# Shaping a nanobody against a RelE/ParE family toxin

The target is a RelE/ParE family toxin from a type II toxin-antitoxin system of Pseudonocardiales. The binder is a nanobody (VHH) of 120 residues.

Target sequence: MYRVVTYPEASDQIDELPPHLLGDYARALDVLAAAPWDGPPHNANNPDAEVRRWLFGPLGVGQVLYLVLEREREVHVLRVVWLELPDD

Starting nanobody: QVQLQESGGGLVQPGGSLRLSCAASGSISSKFIVGWYRQTPGNQRELVATITSRGYTDYADSLKGRFTISRENAENTVYLQMNSLKPEDTAIYYCKYWPLGYGPGGGAYWGQGTQVTVSS

Co-folded model of the target and the binder:
């Protein structure tokens, strides 16, 4: 298991996370703690990079940007962003 | 350091109710997520409900309407009210705490679990 560490910018973003995405975000954290390398690289041109992204929520509207520190067995959550759905 | 203590489990008849408590102590962040999970033997832990320090909640779809997660602002305690309990709800219930502040040691913490058994 990897230890998940949340950075200040991500913490501020999570404070604004829409309630309907909260469960999906928590499930995303569980996946990142177990298998952080399963997320695609943030930069597709650098597929071995430690900076990766994980989509969550309906239609993949949410995204976690994170850094894998393999030697430390840590995942550092850098940013959490999401798209506002256009209806309603 | 954060320590979590679950309580409130036990034996209950089908249709009954229980309220689980998750008391957190130690260096508690002002920003956090708490989740309740449950686990049956031979299976992985299943997310039941989550709540943030701001009071935002979410639930597993299959449990909507029967379970309610809540917290007390001044207390570091999160509750799971479970109503209309069924034998399928029998499991060990765990709370998990994600501190959302930054810095070293901000990883998630698990409680030890509390057994819930729904049987006549």
């Amino acid at each position: 298991m990897y230890r998940v560490v949340t950075y200040p910018e991500a913490s501020d973003q999570i404070d604004e996370l829409p309630p309907h995405l909260l469960g999906d975000y928590a499930r995303a954290l569980d996946v990142l703690a177990a298998a952080p390398w399963d997320g695609p690289p943030h930069n597709a041109n650098n597929p071995d990079a430690e900076v990766r992204r994980w989509l969550f929520g309906p239609l993949g509207v949410g995204q976690v940007l994170y850094l894998v520190l393999e030697r430390e067995r840590e995942v550092h959550v850098l940013r959490v962003v999401w798209l506002e759905l256009p209806d309603d | 350091q954060v320590q979590l203590q679950e309580s409130g489990g036990g034996l209950v008849q089908p249709g009954g109710s229980l309220r689980l408590s998750c008391a957190a102590s130690g260096s508690i962040s002002s920003k956090f997520i708490v989740g309740w999970y449950r686990q049956t033997p031979g299976n992985q832990r299943e997310l039941v409900a989550t709540i943030t320090s701001r009071g935002y909640t979410d639930y597993a779809d299959s449990l909507k309407g029967r379970f309610t997660i809540s917290r007390e602002n001044a207390e570091n305690t999160v509750y799971l009210q479970m109503n209309s309990l069924k034998p399928e709800d029998t499991a060990i219930y765990y709370c998990k705490y994600w501190p959302l502040g930054y810095g070293p040691g901000g990883g998630a913490y698990w409680g030890q679990g509390t057994q819930v058994t729904v049987s006549s």

The target site combines a helical surface, running from P8 to A33, with strand residues R3 to T6 and H76 and loop residues Y2 and Y7. Numbering is sequential along each chain and follows no antibody scheme. All structures and binding effects here were computed, not measured.

## 1. A108→Q

The first change replaced A108 in CDR3, the binder's third variable loop. The starting design could not be placed reliably on the target, so the alanine's contacts were unknown.

Carrying A108→Q, the binder was predicted to bind far better, and this became the working design. Q108 hydrogen-bonded to the backbone of target Y2 and V4 and rested against V4. Its amide, which both donates and accepts hydrogen bonds, probably anchored the loop to the strand.

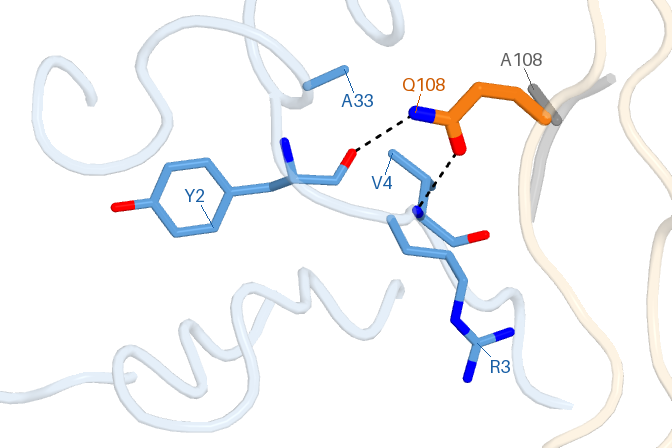
A108→Q, with the old side chain in gray, the new one in orange, and target Y2, R3, V4 and A33 in blue. Each close-up shows one of several predicted models, with close polar atoms joined by dashes; the description keeps to bonds found in a majority of the models.

## 2. Y102→K

Binder Y102, in CDR3, only grazed target T6 and P8. The predicted effect of Y102→K on binding, judged against the working design, was a reduction.

K102 brushed target P8, and binder D58 lost its packing against target P19. A charged side chain may suit this uncharged patch poorly, though such faint contacts explain little. Tyrosine stayed.

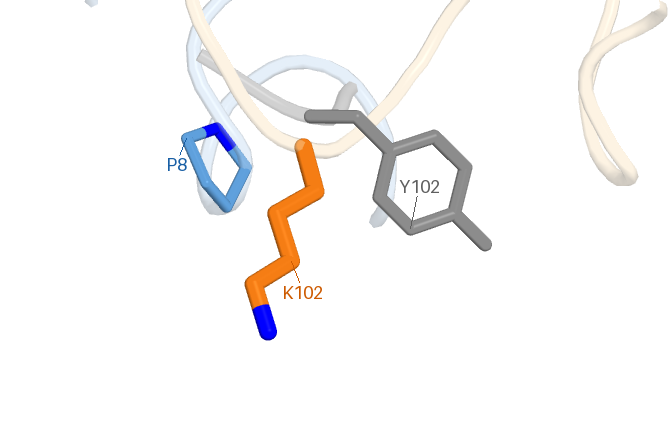
Y102→K beside target P8.

## 3. Q108→I

Binder Q108 held the backbone of target Y2 and V4. Against the working design, Q108→I likely lost on binding, by a large predicted margin.

The binder no longer had a dependable placement. Isoleucine's side chain cannot form hydrogen bonds, which probably removed the anchor, and the change was dropped.

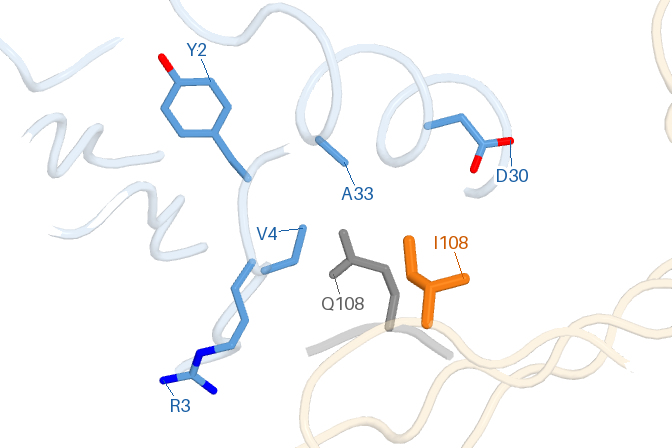
Q108→I with target Y2, R3, V4, D30 and A33.

## 4. Q108→N

This change shortened the side chain that reached target Y2 and V4 by one carbon, keeping its amide. Carrying Q108→N, the binder was expected to bind far worse than the working design.

N108 made only glancing contact with target M1 and A33. Binder D58 and L100 also stopped packing against target P19 and T6, respectively. The amide apparently needed glutamine's reach, so Q108 remained.

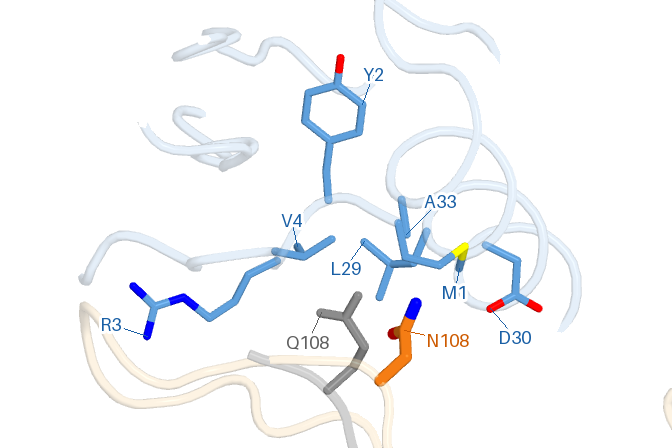
Q108→N with target M1, Y2, V4 and A33 among the surrounding residues.

## 5. G101→T

In CDR3, the backbone of G101 hydrogen-bonded to target S11 and to the backbone of target T6. The computed effect of G101→T on binding, judged against the working design, was an improvement.

T101 kept the bond to T6. Binder L100 gave up packing against T6 and bonded through its backbone to target S11, while binder Y102 gained a backbone bond to target T6 and packing against Y7. Threonine is less flexible than glycine and may have settled the loop along the strand. The change was carried forward.

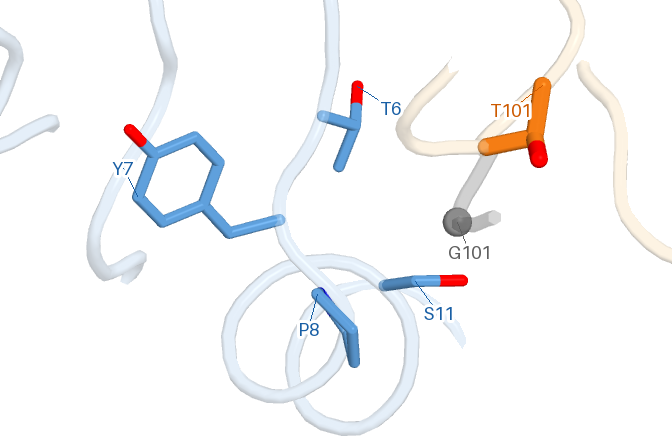
G101→T with target T6, Y7, P8 and S11.

## 6. T52→M/D58→N

In CDR2, T52 lay against target L22, while D58 contacted target P19, H20 and L22 and hydrogen-bonded to the G23 backbone. Against the working design, T52→M/D58→N likely tied on predicted binding.

M52 reached target D15 as well as L22. N58 bonded to the backbone of target P19 and packed against L22 and G23. The pair seemed to trade comparable contacts, although the separate effects were unknown. Neither change was kept.

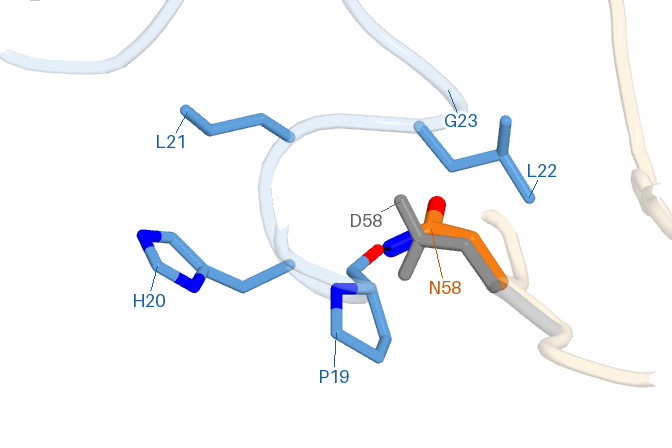
D58→N with target P19, H20, L21, L22 and G23.

## 7. K31→F

K31, in CDR1, formed a salt bridge with target D12 and leaned on D15. Carrying K31→F, the binder was predicted to bind far worse than the working design.

F31 packed against target I14 and D15. Contacts shifted elsewhere too: binder R54 lost its bonds to target E16 and the D15 backbone, and binder D58 and Y102 altered their packing. A bulky ring on this acidic helix may have disturbed the wider fit, beyond simply removing a salt bridge. Lysine stayed.

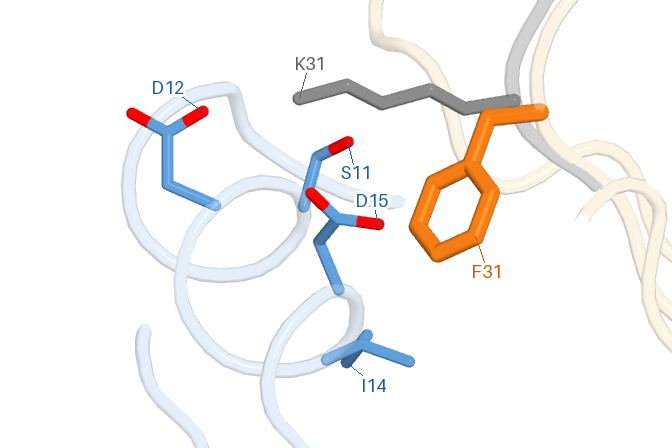
K31→F with target S11, D12, I14 and D15.

## 8. Y102→H

Binder Y102 now lay against target V5, Y7 and H76, with a backbone-to-backbone bond to T6. The modelled effect of Y102→H on binding, judged against the working design, was neutral.

H102 preserved that bond and packed against target Y7 and P8. A smaller ring apparently served about as well, and the working design was unchanged.

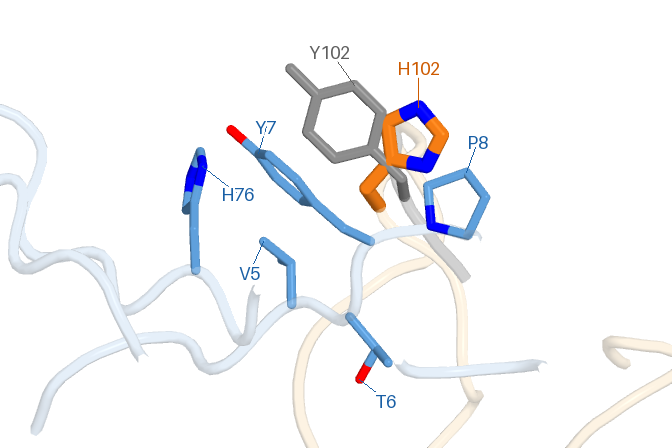
Y102→H with target V5, T6, Y7, P8 and H76.

## 9. L100→F

L100, in CDR3, touched target I14 and bonded through its backbone to S11. Against the working design, L100→F likely lost on computed binding.

F100 kept those contacts and added packing against target S11. Binder T101 lost its backbone bond to target T6, while binder G103 gained one to target R3. The larger ring may have displaced the loop, but the contacts gave no clear cause. Leucine was retained.

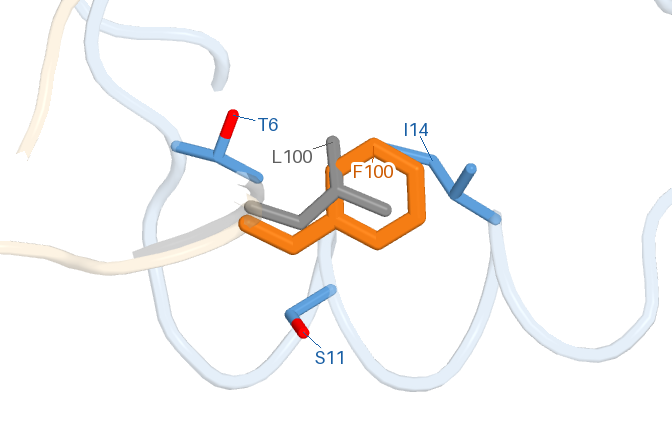
L100→F with target T6, S11 and I14.

## 10. Y102→L

This change removed the binder ring that met target V5, Y7 and H76. Carrying Y102→L, the binder was expected to bind like the working design.

L102 still packed against target V5 and Y7 and kept the backbone bond to T6, while binder G103 gained a backbone bond to target R3. Aromaticity thus seemed unnecessary here. With no clear gain, tyrosine stayed.

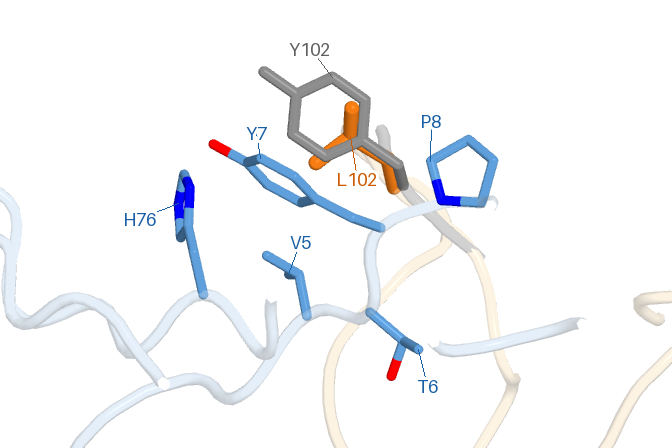
Y102→L with target V5, T6, Y7, P8 and H76.

## 11. R54→P

R54, in CDR2, formed salt bridges with target D15 and E16, and also packed against D15 and bonded to its backbone. The predicted effect of R54→P on binding, judged against the working design, was neutral.

P54 had no lasting contact with the target. Salt bridges often yield little because charged groups must shed water to pair, which might explain why these were dispensable. The working design kept arginine.

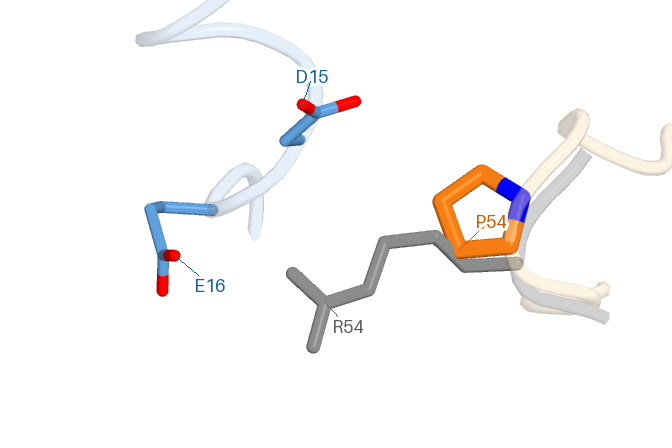
R54→P with target D15 and E16.

## 12. Y56→S/P99→S

Y56, in CDR2, rested on target P19, and P99, in CDR3, skimmed target T6. Against the working design, Y56→S/P99→S likely won on predicted binding.

S56 only brushed target P19 and L22, S99 still skimmed target T6, and binder T101 lost its backbone bond to T6. These contacts did not explain the gain, and neither change could be credited alone. Both were carried forward.

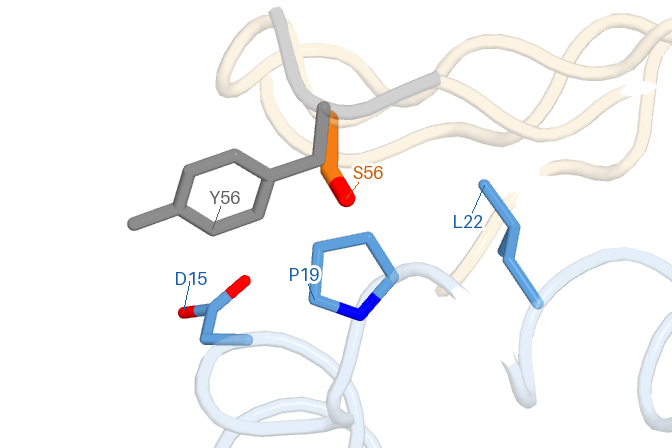
Y56→S with target D15, P19 and L22.

## 13. S56→I/T101→L

Binder S56 lightly touched target P19 and L22, and binder T101 now just grazed target T6. Carrying S56→I/T101→L, the binder was modelled as binding like the working design.

I56 packed against target P19, while L101 made faint contact with target T6 and S11. Added hydrophobic bulk seemed to offer no net benefit at these lightly engaged positions, and the pair was set aside.

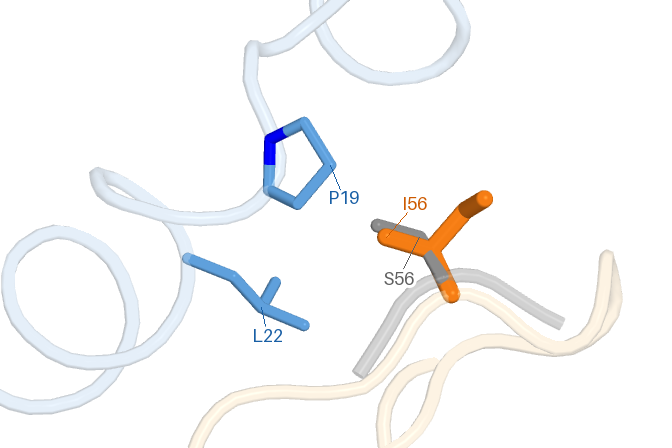
S56→I with target P19 and L22.

## 14. K31→A

Binder K31 now formed salt bridges with target D12 and D15. The computed effect of K31→A on binding, judged against the working design, was neutral.

A31 scarcely reached target S11, and binder L100 gained packing against target T6. The charge appeared dispensable, suggesting that phenylalanine's earlier penalty came from its bulk or shape. Lysine remained.

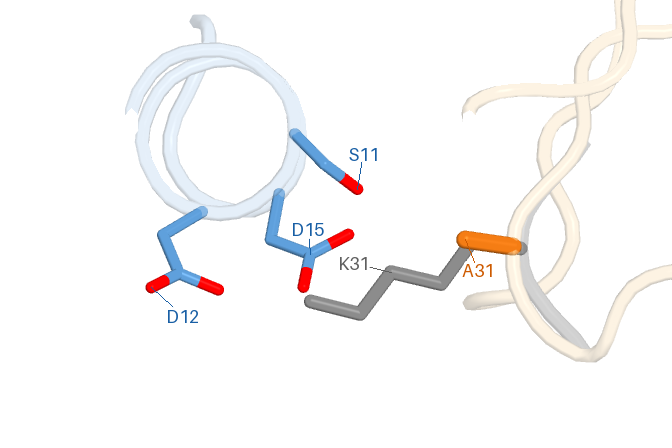
K31→A with target S11, D12 and D15.

## 15. Q108→E

Binder Q108 bonded to the backbone of target Y2 and V4 and packed against R3 and V4. Against the working design, Q108→E likely lost on modelled binding.

E108 merely grazed target A33, and binder I33 lost its packing against target L22. Glutamate matches glutamine's length, but its charged carboxylate cannot donate a hydrogen bond. The site probably required both reach and a donor, and Q108 stayed.

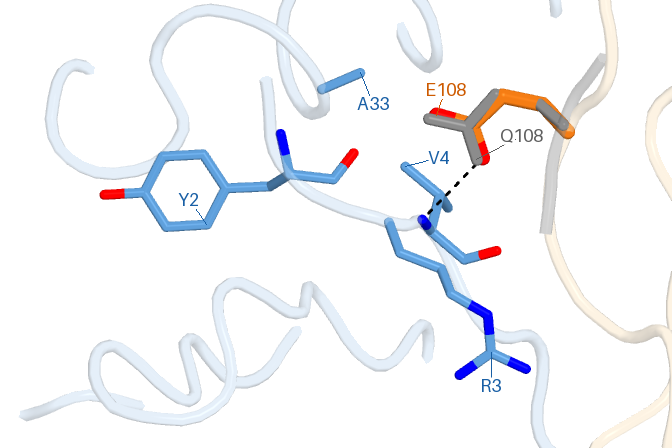
Q108→E with target Y2, R3, V4 and A33.

## 16. T52→W

Binder T52 sat against target L22. Carrying T52→W, the binder was predicted to bind worse than the working design.

W52 spread across target I14, D15 and L22. Some packing appeared elsewhere, but binder K31 and D58 stopped packing against target D15 and L22, respectively. The rigid ring may have crowded its neighbours, whereas flexible methionine had been tolerated alongside D58→N. Threonine was kept.

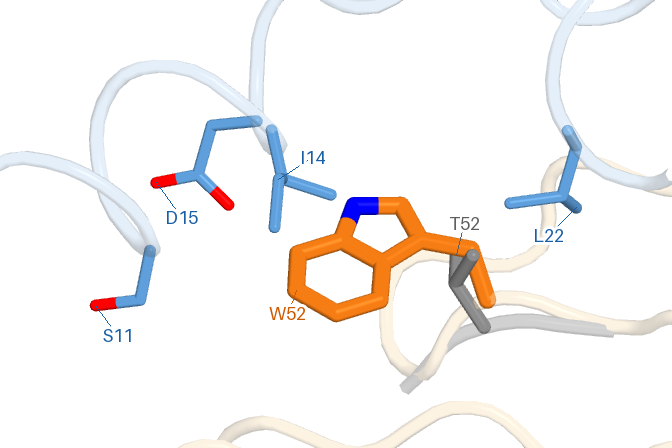
T52→W with target S11, I14, D15 and L22.

## 17. K31→R

This change preserved the binder's positive charge facing target D12 and D15. The expected effect of K31→R on binding, judged against the working design, was neutral.

R31 kept the salt bridges, bonded to the backbone of target S11 and packed against S11 and D12. As alanine had suggested, polar contacts here probably contributed little. The change was not adopted.

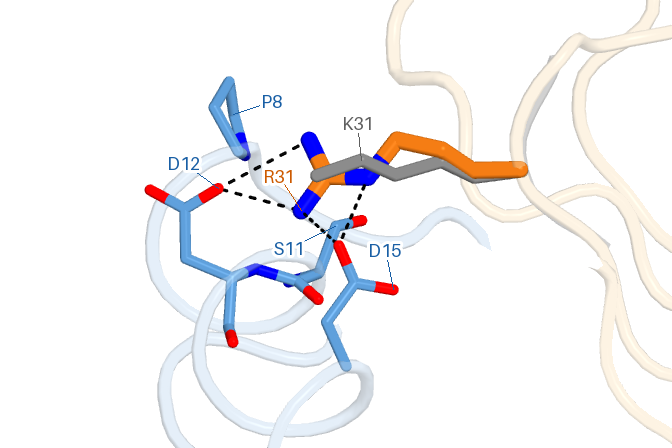
K31→R with target P8, S11, D12 and D15.

## 18. R54→N/S99→N

Binder R54 lay against target D15 and formed a salt bridge with it, while binder S99 brushed target T6. Against the working design, R54→N/S99→N likely tied on predicted binding.

N54 bonded to the backbone of target D15, and N99 made no persistent contact. Binder K31, S56 and L100 gained packing against target S11, P19 and T6, respectively. The tie was consistent with a permissive position 54, and neither change was kept.

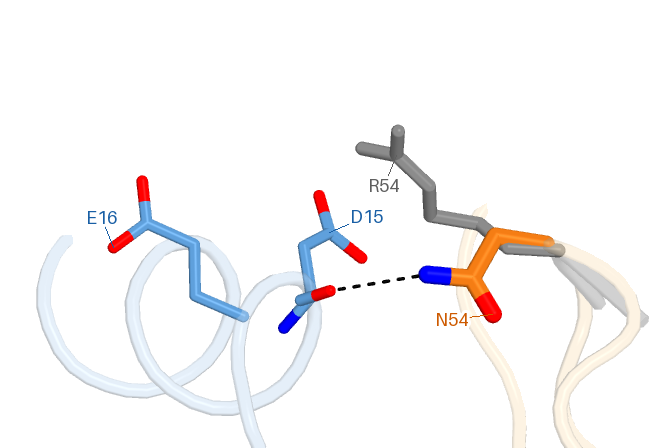
R54→N with target D15 and E16.

## The resulting nanobody

The best overall was design 12, carrying Y56→S/P99→S/G101→T/A108→Q. It was predicted to bind far better than the start, with a confidently modelled interface.

Final sequence: QVQLQESGGGLVQPGGSLRLSCAASGSISSKFIVGWYRQTPGNQRELVATITSRGSTDYADSLKGRFTISRENAENTVYLQMNSLKPEDTAIYYCKYWSLTYGPGGGQYWGQGTQVTVSS

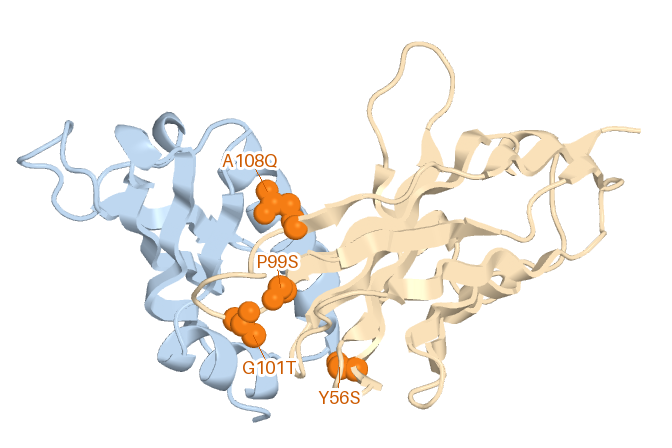
The whole final complex, with the target in pale blue, the binder in pale orange and side chains that differ from the start as orange spheres.

## What this target wants from a binder

Above all, the predictions favored glutamine at binder position 108, with its amide reaching the backbone of target Y2 and V4. Alanine, isoleucine, asparagine and glutamate all fared worse. CDR3 also held the strand through backbone bonds from Y102 to target T6 and from G106 to target R3. In that loop, threonine was preferred to glycine at 101 and leucine to phenylalanine at 100, while tyrosine, histidine or leucine served at 102. Serines at 56 and 99 were favored as a pair, for unclear reasons.

On the helical surface, binder I33, T50, T52 and D58 gathered around target L22. Binder Y37, K96 and W98 met target D30 through a hydrogen bond, a salt bridge and packing, respectively, and framework L47 lay against target G23 and R27. Of these positions, only 52 and 58 were varied, so the preferences of the others remained untested.

The salt bridges from binder positions 31 and 54 each appeared optional. The predictions disfavored lysine at 102, tried only before G101→T, and large aromatic rings at 31, 52 and 100, even where those rings added contacts.